# Mutations in a nanobody designed against a DUF4258 domain protein

The target was a DUF4258 domain-containing protein from a Chloroflexota bacterium. Its site combined a basic helical stretch, hydrophobic side chains from strands and a further helix, and acidic loops.

Target sequence: MEEYDYTPGGRRLTKHAARRLVDRYVDVDDVIDNFSQRFAQDDGAQVFVKRRKANGYDVVIADSAGIVTVLVNVSKREIHNLARNYGWR

Starting nanobody: QVQLVESGGGLVQAGGSLRLSCAASGIDFIDYDLAWYRQDPGKQRALVARITITGYTKYDDSVKGRFTISRDNAKNTVHLQMNSLKPEDTAVYYCNAMDIDRLQEYWGQGTQVTVSS

Predicted structure:
Amino acid sequence: MEEYDYTPGGRRLTKHAARRLVDRYVDVDDVIDNFSQRFAQDDGAQVFVKRRKANGYDVVIADSAGIVTVLVNVSKREIHNLARNYGWR
Amino acid sequence: QVQLVESGGGLVQAGGSLRLSCAASGIDFIDYDLAWYRQDPGKQRALVARITITGYTKYDDSVKGRFTISRDNAKNTVHLQMNSLKPEDTAVYYCNAMDIDRLQEYWGQGTQVTVSS
């Protein structure tokens, strides 16, 4: 079993992301390279949101330590809730 | 089966202190954003304090400087140190754990805090 330290595009994973991404497919580099919207979060993290062809969104959240979390196929309502709760600007 | 169990609530005089604790089974807090919410009768739960998986903390303005949230991932606990308590702090306090990767939340059953004059 291999711990993931970086995405294929050379972006660092935090320890949390490395533990939680092992069983989930998401193209983190694509979201960051081709986002629809970008925000700053209250804690200083960057948020990259990519709209899917149908309803739904993929979200990558990253700070200075690396990729923190990835959300796959979240709804518009979930995006609005995250933006409110975590202060996306 | 996930369970969050709060403790440390009770009756205290104004100016006093309480320490709320929340212990979890069925999940590892290390991968969760943790929070304390309060609920007044007839109202929605309101954020009191949050501590993220990266250690960032956020407090409601009314408690800033008086309350401190902390986490102990090794013991699978989160705490709220409540100092300089006021009658306005009287409420039911709930422990919350948010899986930030899957947007799943877990809640405790709540613990009553009552601050007398």

All structures and outcomes were computed rather than measured, with each effect resting on a model's assessment of the interface. Residues are numbered sequentially along each chain, without an antibody numbering scheme. Every mutation was made in the nanobody, and each variant was compared with the working design, the best obtained up to that point.

## T54S, Y56E, D99G and D101E

The predicted affinity of this variant trailed that of the starting design by a wide margin, and no reliable pose emerged. In CDR2, Thr54 and Tyr56 had rested against target Val68 and Asp43. In CDR3, Asp99 and Asp101 had both formed salt bridges with target Arg20. Removing one bridging carboxylate and placing a new one near Asp43 may both have been costly, but the effects could not be separated.

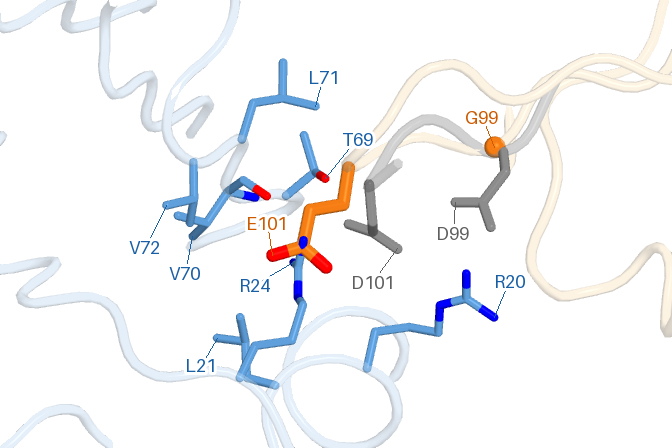
D101E and D99G laid onto the earlier pose near target Arg20, Arg24 and Thr69, with old side chains gray, new ones orange and target residues blue. Each close-up shows one of several predicted models, with close polar atoms joined by dashes; the description keeps to bonds found in a majority of the models.

## D33P

For predicted binding, D33P was strongly detrimental, and the model could not place the nanobody with confidence. Asp33 in CDR1 had hydrogen-bonded to target Tyr86. Proline cannot make that bond and also constrains the backbone, either of which could explain the loss.

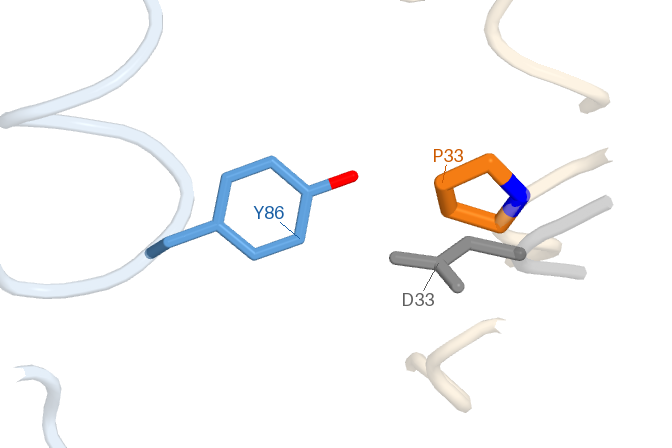
D33P beside target Tyr86.

## D31I and D33V

With D31I and D33V, modelled binding deteriorated sharply and the pose became uncertain. Asp31 in CDR1 had formed a hydrogen bond to target His16 and a salt bridge with Arg19. Two aliphatic side chains could replace neither these interactions nor the bond from Asp33 to target Tyr86.

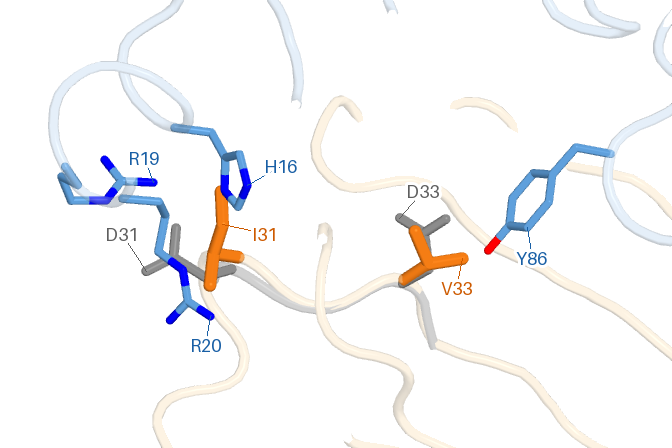
D31I and D33V laid onto the earlier pose, with target His16, Arg19, Arg20 and Tyr86.

## R50Y

The affinity predicted for R50Y fell far below that of the working design, with no dependable pose. Arg50 in CDR2 had hydrogen-bonded to the backbone of target Asn85, and a rigid ring may have been unable to present a donor in the same place.

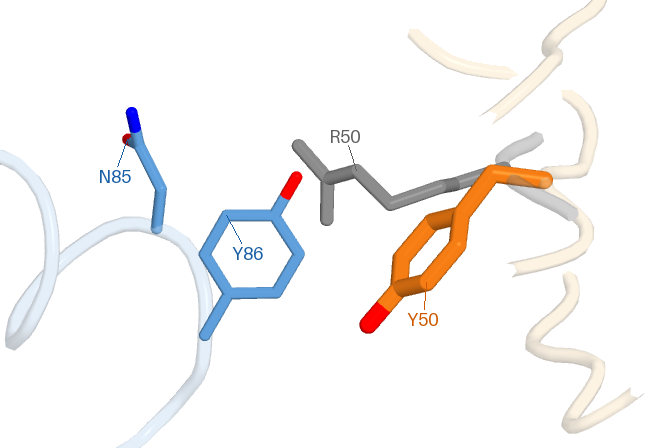
R50Y near target Asn85 and Tyr86.

## R50N

R50N was also predicted to be highly detrimental and left the binding mode unresolved. Asparagine can donate hydrogen bonds but is much shorter than arginine. Taken with the tyrosine result, this suggested that the contact with target Asn85 depended on arginine's reach or charged end group.

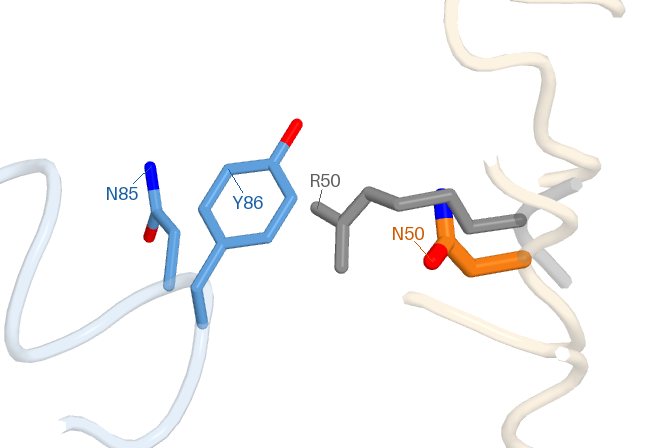
R50N with target Asn85 and Tyr86.

## Y56F, I100M, D101P and R102Y

Predicted binding improved with these mutations, and the variant became the working design. Phe56 kept the contact with target Asp43 and added Asp42. In CDR3, Ile100 had lain against target Thr69, whereas Met100 reached Leu82 and Tyr86. Pro101 gave up the aspartate's hydrogen bonds to target His16 and Thr69 and its salt bridge with Arg20, but retained a backbone hydrogen bond to Arg24.

Arg102 had paired with target Asp23 while sitting close to the like charges of Arg20 and Arg24; Tyr102 instead lay against both arginines. Relief of repulsion and better hydrophobic contact were plausible causes, although no mutation was isolated.

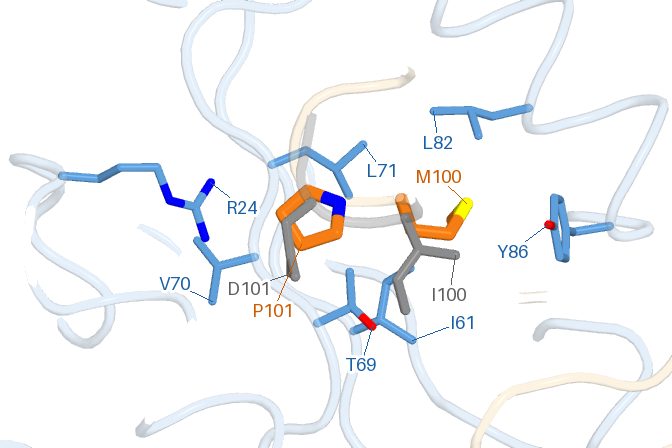
D101P and I100M among target Arg24, Thr69, Leu82 and Tyr86.

## D33Y and Y102R

This pair conferred a far lower predicted affinity than the working design and yielded no trustworthy pose. It replaced the aspartate bonded to target Tyr86 with a bulky ring and returned a positive charge to the position beside target Arg20 and Arg24. Either could have been responsible.

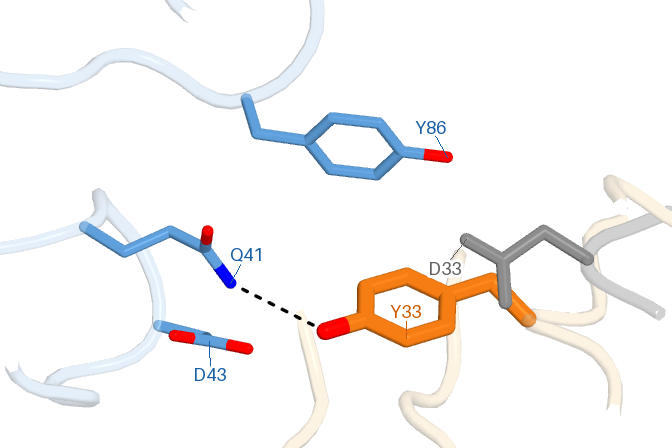
D33Y near target Gln41, Asp43 and Tyr86.

## M98F

M98F was beneficial for predicted binding and was carried forward. Met98 in CDR3 had only grazed target Tyr86, whereas phenylalanine sat against both Tyr86 and Leu82, probably covering this hydrophobic surface more fully. Elsewhere, nanobody Met100 gained contact with target Thr69 and Leu71, and Asp31 formed a salt bridge with target Arg20, although Pro101 lost its contact with that arginine.

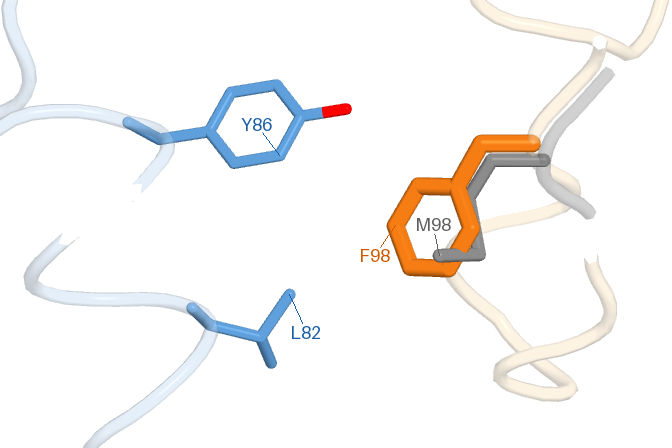
M98F beside target Leu82 and Tyr86.

## D33L and T54W

Computed binding deteriorated greatly with D33L and T54W, and the complex could not be modelled reliably. Leucine removed the side-chain hydrogen bond to target Tyr86. Thr54 had made only marginal contact with target Asp43, Asp63 and Val68, but tryptophan may have been too large for the space among them.

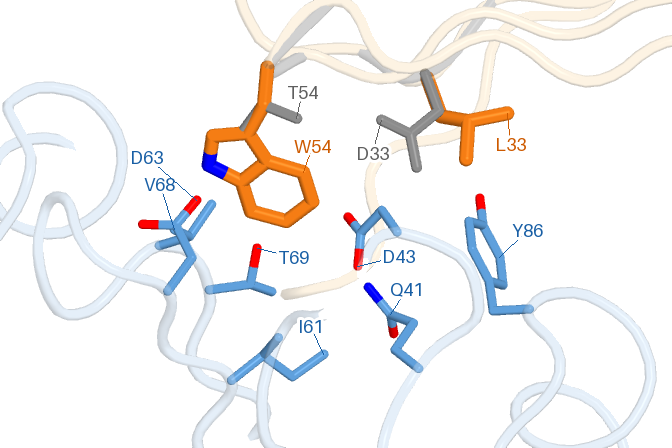
T54W and D33L laid onto the earlier pose, with target Asp43, Asp63, Val68 and Tyr86.

## D99E and M100L

The modelled affinity of this variant lagged far behind that of the working design, with no settled pose. Asp99 had paired with target Arg20, and Met100 had contacted target Thr69, Leu71, Leu82 and Tyr86. Both substitutions preserved chemical character, so length or branching probably mattered at one position at least.

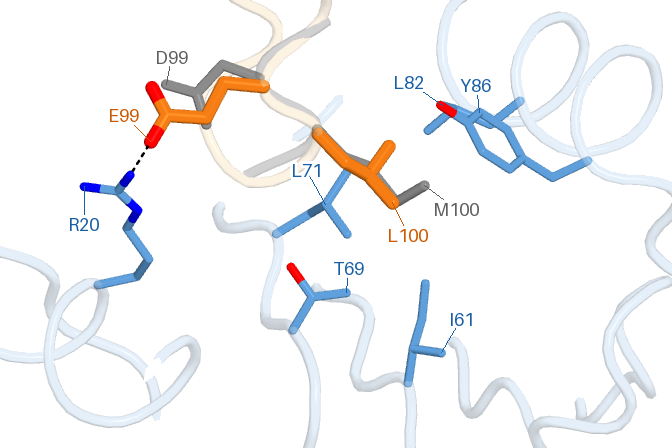
M100L and D99E near target Arg20, Leu71, Leu82 and Tyr86.

## F56R and P101A

Together, F56R and P101A benefited predicted binding, and both entered the working design. Phe56 had simply rested against target Asp42 and Asp43. Arg56 formed a salt bridge with target Asp63 and a hydrogen bond to the Asp43 backbone, complementing these acidic loops. Ala101 kept the backbone bond to target Arg24 and exchanged contact with Thr69 for Arg20.

Nanobody Thr54 also gained a hydrogen bond to target Asp63, while Lys58 lost its salt bridge with target Asp42 and Tyr102 lost a hydrogen bond to target Arg24. The share due to each mutation remained unknown.

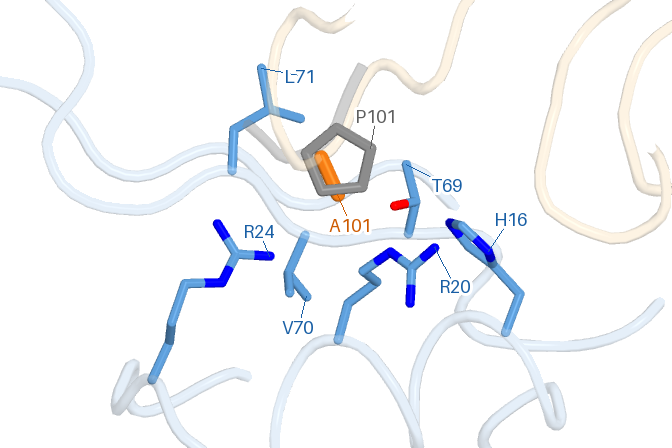
P101A near target Arg20, Arg24 and Thr69.

## A101Q

Predicted binding deteriorated markedly with A101Q. Glutamine added hydrogen bonds to target His16 and the Val70 backbone, but the backbone bond that alanine had made to target Arg24 disappeared. Accommodating the longer side chain may have displaced the loop, though the contacts alone did not account for so large a loss.

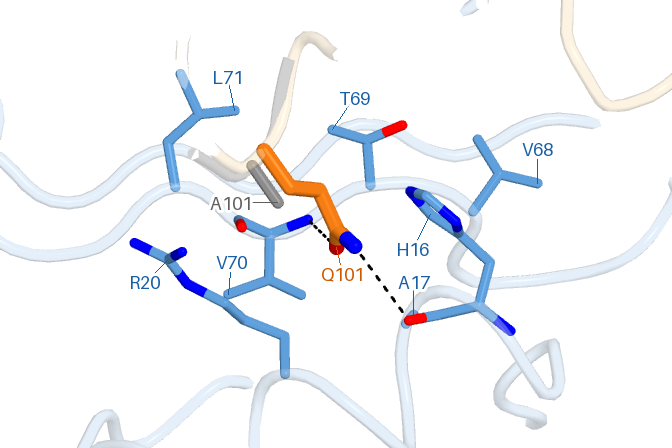
A101Q among target His16, Arg20, Thr69 and Val70.

## A101E

The affinity computed for A101E roughly equalled that of the working design, so alanine was retained. Glutamate made the same hydrogen bonds as glutamine and likewise lost the backbone bond, but added salt bridges with target Arg20 and Arg24. Its charge appeared to offset the cost of a longer side chain.

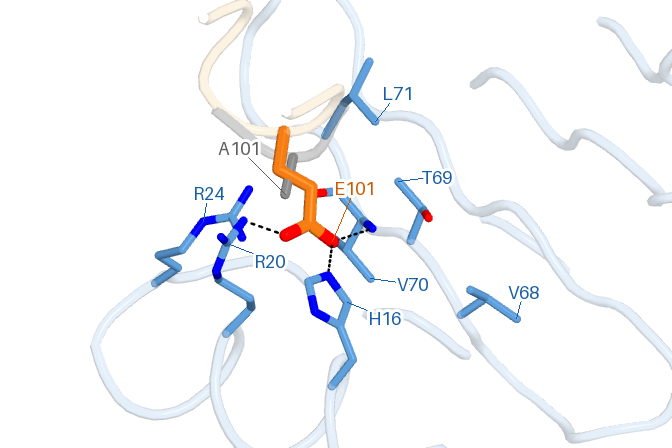
A101E among target His16, Arg20, Arg24 and Val70.

## M100Y

In the model, M100Y was severely detrimental to binding. Tyrosine preserved methionine's contacts with target Ile61, Thr69, Leu71, Leu82 and Tyr86, and added hydrogen bonds to Gln41 and Trp88. These contacts did not explain the decline; the rigid ring may have strained a pocket better suited to a flexible chain.

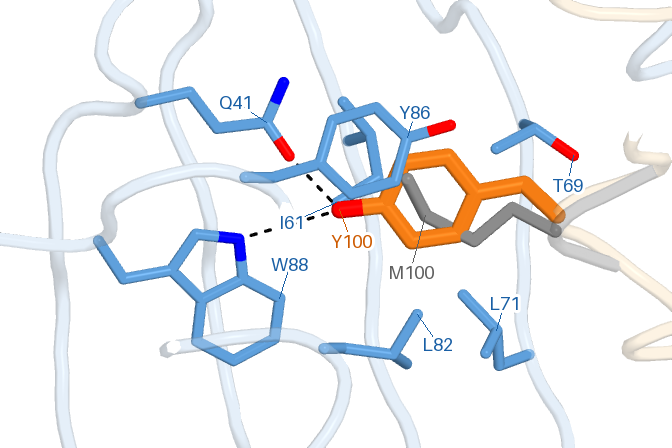
M100Y among target Gln41, Ile61, Leu71, Tyr86 and Trp88.

## R56Y, F98V, M100R and A101E

Expected binding deteriorated steeply with this combination. Tyr56 lost the salt bridge with target Asp63, and Val98 made no persistent contact where phenylalanine had covered target Leu82 and Tyr86. Arg100 still touched those residues but no longer reached Ile61, Thr69 or Leu71. Glu101 paired with target Arg20 and had been neutral alone, so the other mutations were the likelier causes.

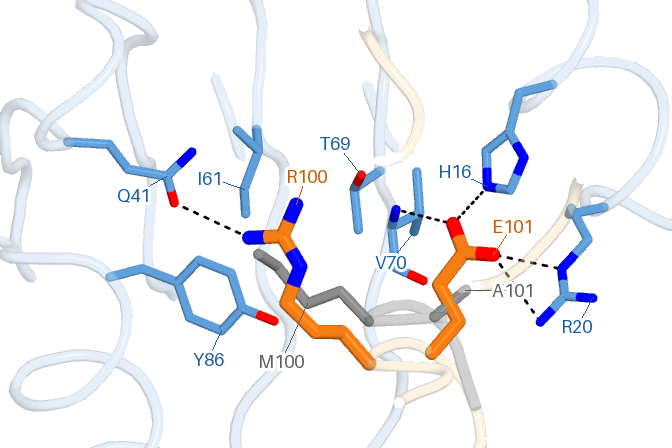
A101E and M100R near target His16, Arg20, Thr69 and Tyr86.

## T57Y

The predicted affinity with T57Y approximately matched that of the working design, and the mutation was not kept. Both threonine and tyrosine at this CDR2 position only brushed target Asp43. Neighbouring Lys58 regained its salt bridge with target Asp42 without evident benefit.

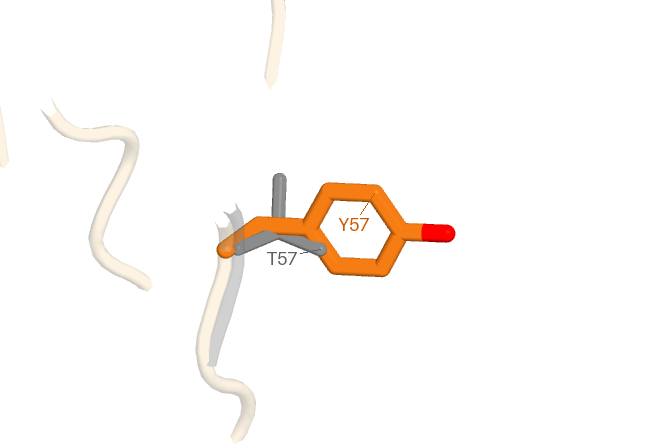
T57Y, with no target residue close enough to be drawn.

## D33E, F98Y, A101P and L103F

This set was strongly detrimental to predicted binding and gave no credible pose. It lengthened the carboxylate bonded to target Tyr86, added a hydroxyl to the ring against target Leu82 and Tyr86, and enlarged CDR3 Leu103, which had contacted target Glu78 and Leu82. Proline had been tolerated at position 101 earlier, which pointed tentatively to the other changes.

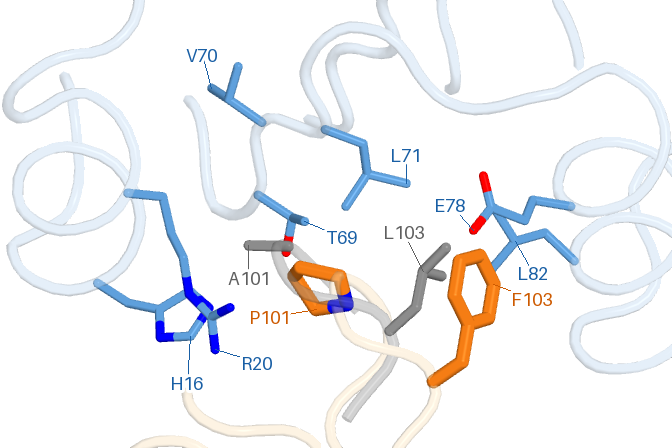
A101P and L103F near target Arg20, Thr69, Glu78 and Leu82.

## The resulting design

The best design was the variant that introduced F56R and P101A. It differed from the start by Y56R, M98F, I100M, D101A and R102Y, had a confidently modelled interface and was predicted to bind far better.

Final nanobody: QVQLVESGGGLVQAGGSLRLSCAASGIDFIDYDLAWYRQDPGKQRALVARITITGRTKYDDSVKGRFTISRDNAKNTVHLQMNSLKPEDTAVYYCNAFDMAYLQEYWGQGTQVTVSS

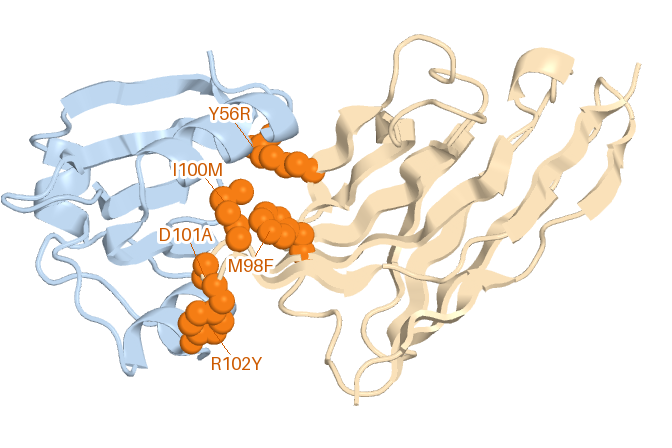
The whole final complex, with the target pale blue, the nanobody pale orange and the side chains that differ from the start as orange spheres.

## What the predictions favored

At the target's hydrophobic surface around Leu71, Leu82 and Tyr86, the predictions favored phenylalanine at nanobody position 98 and flexible methionine at 100, flanked by Leu103. Asp33 and Arg50 supplied hydrogen bonds to target Tyr86 and the Asn85 backbone. Every variant that replaced either fared much worse, although among the Asp33 substitutions only proline was tested alone.

Facing the target's basic helix, the favored arrangement was aspartate at 31 and 99, uncharged tyrosine at 102, and alanine at 101 with its backbone bonded to target Arg24; glutamate at 101 did about as well. The acidic loops were matched by Arg56 and the hydroxyl of Thr54. Apart from the comparisons at 101, these preferences rested on contacts and combined mutations.

The predictions argued against glutamine at 101 and tyrosine at 100, despite their extra hydrogen bonds, and less directly against a positive charge at 102 or a negative one at 56.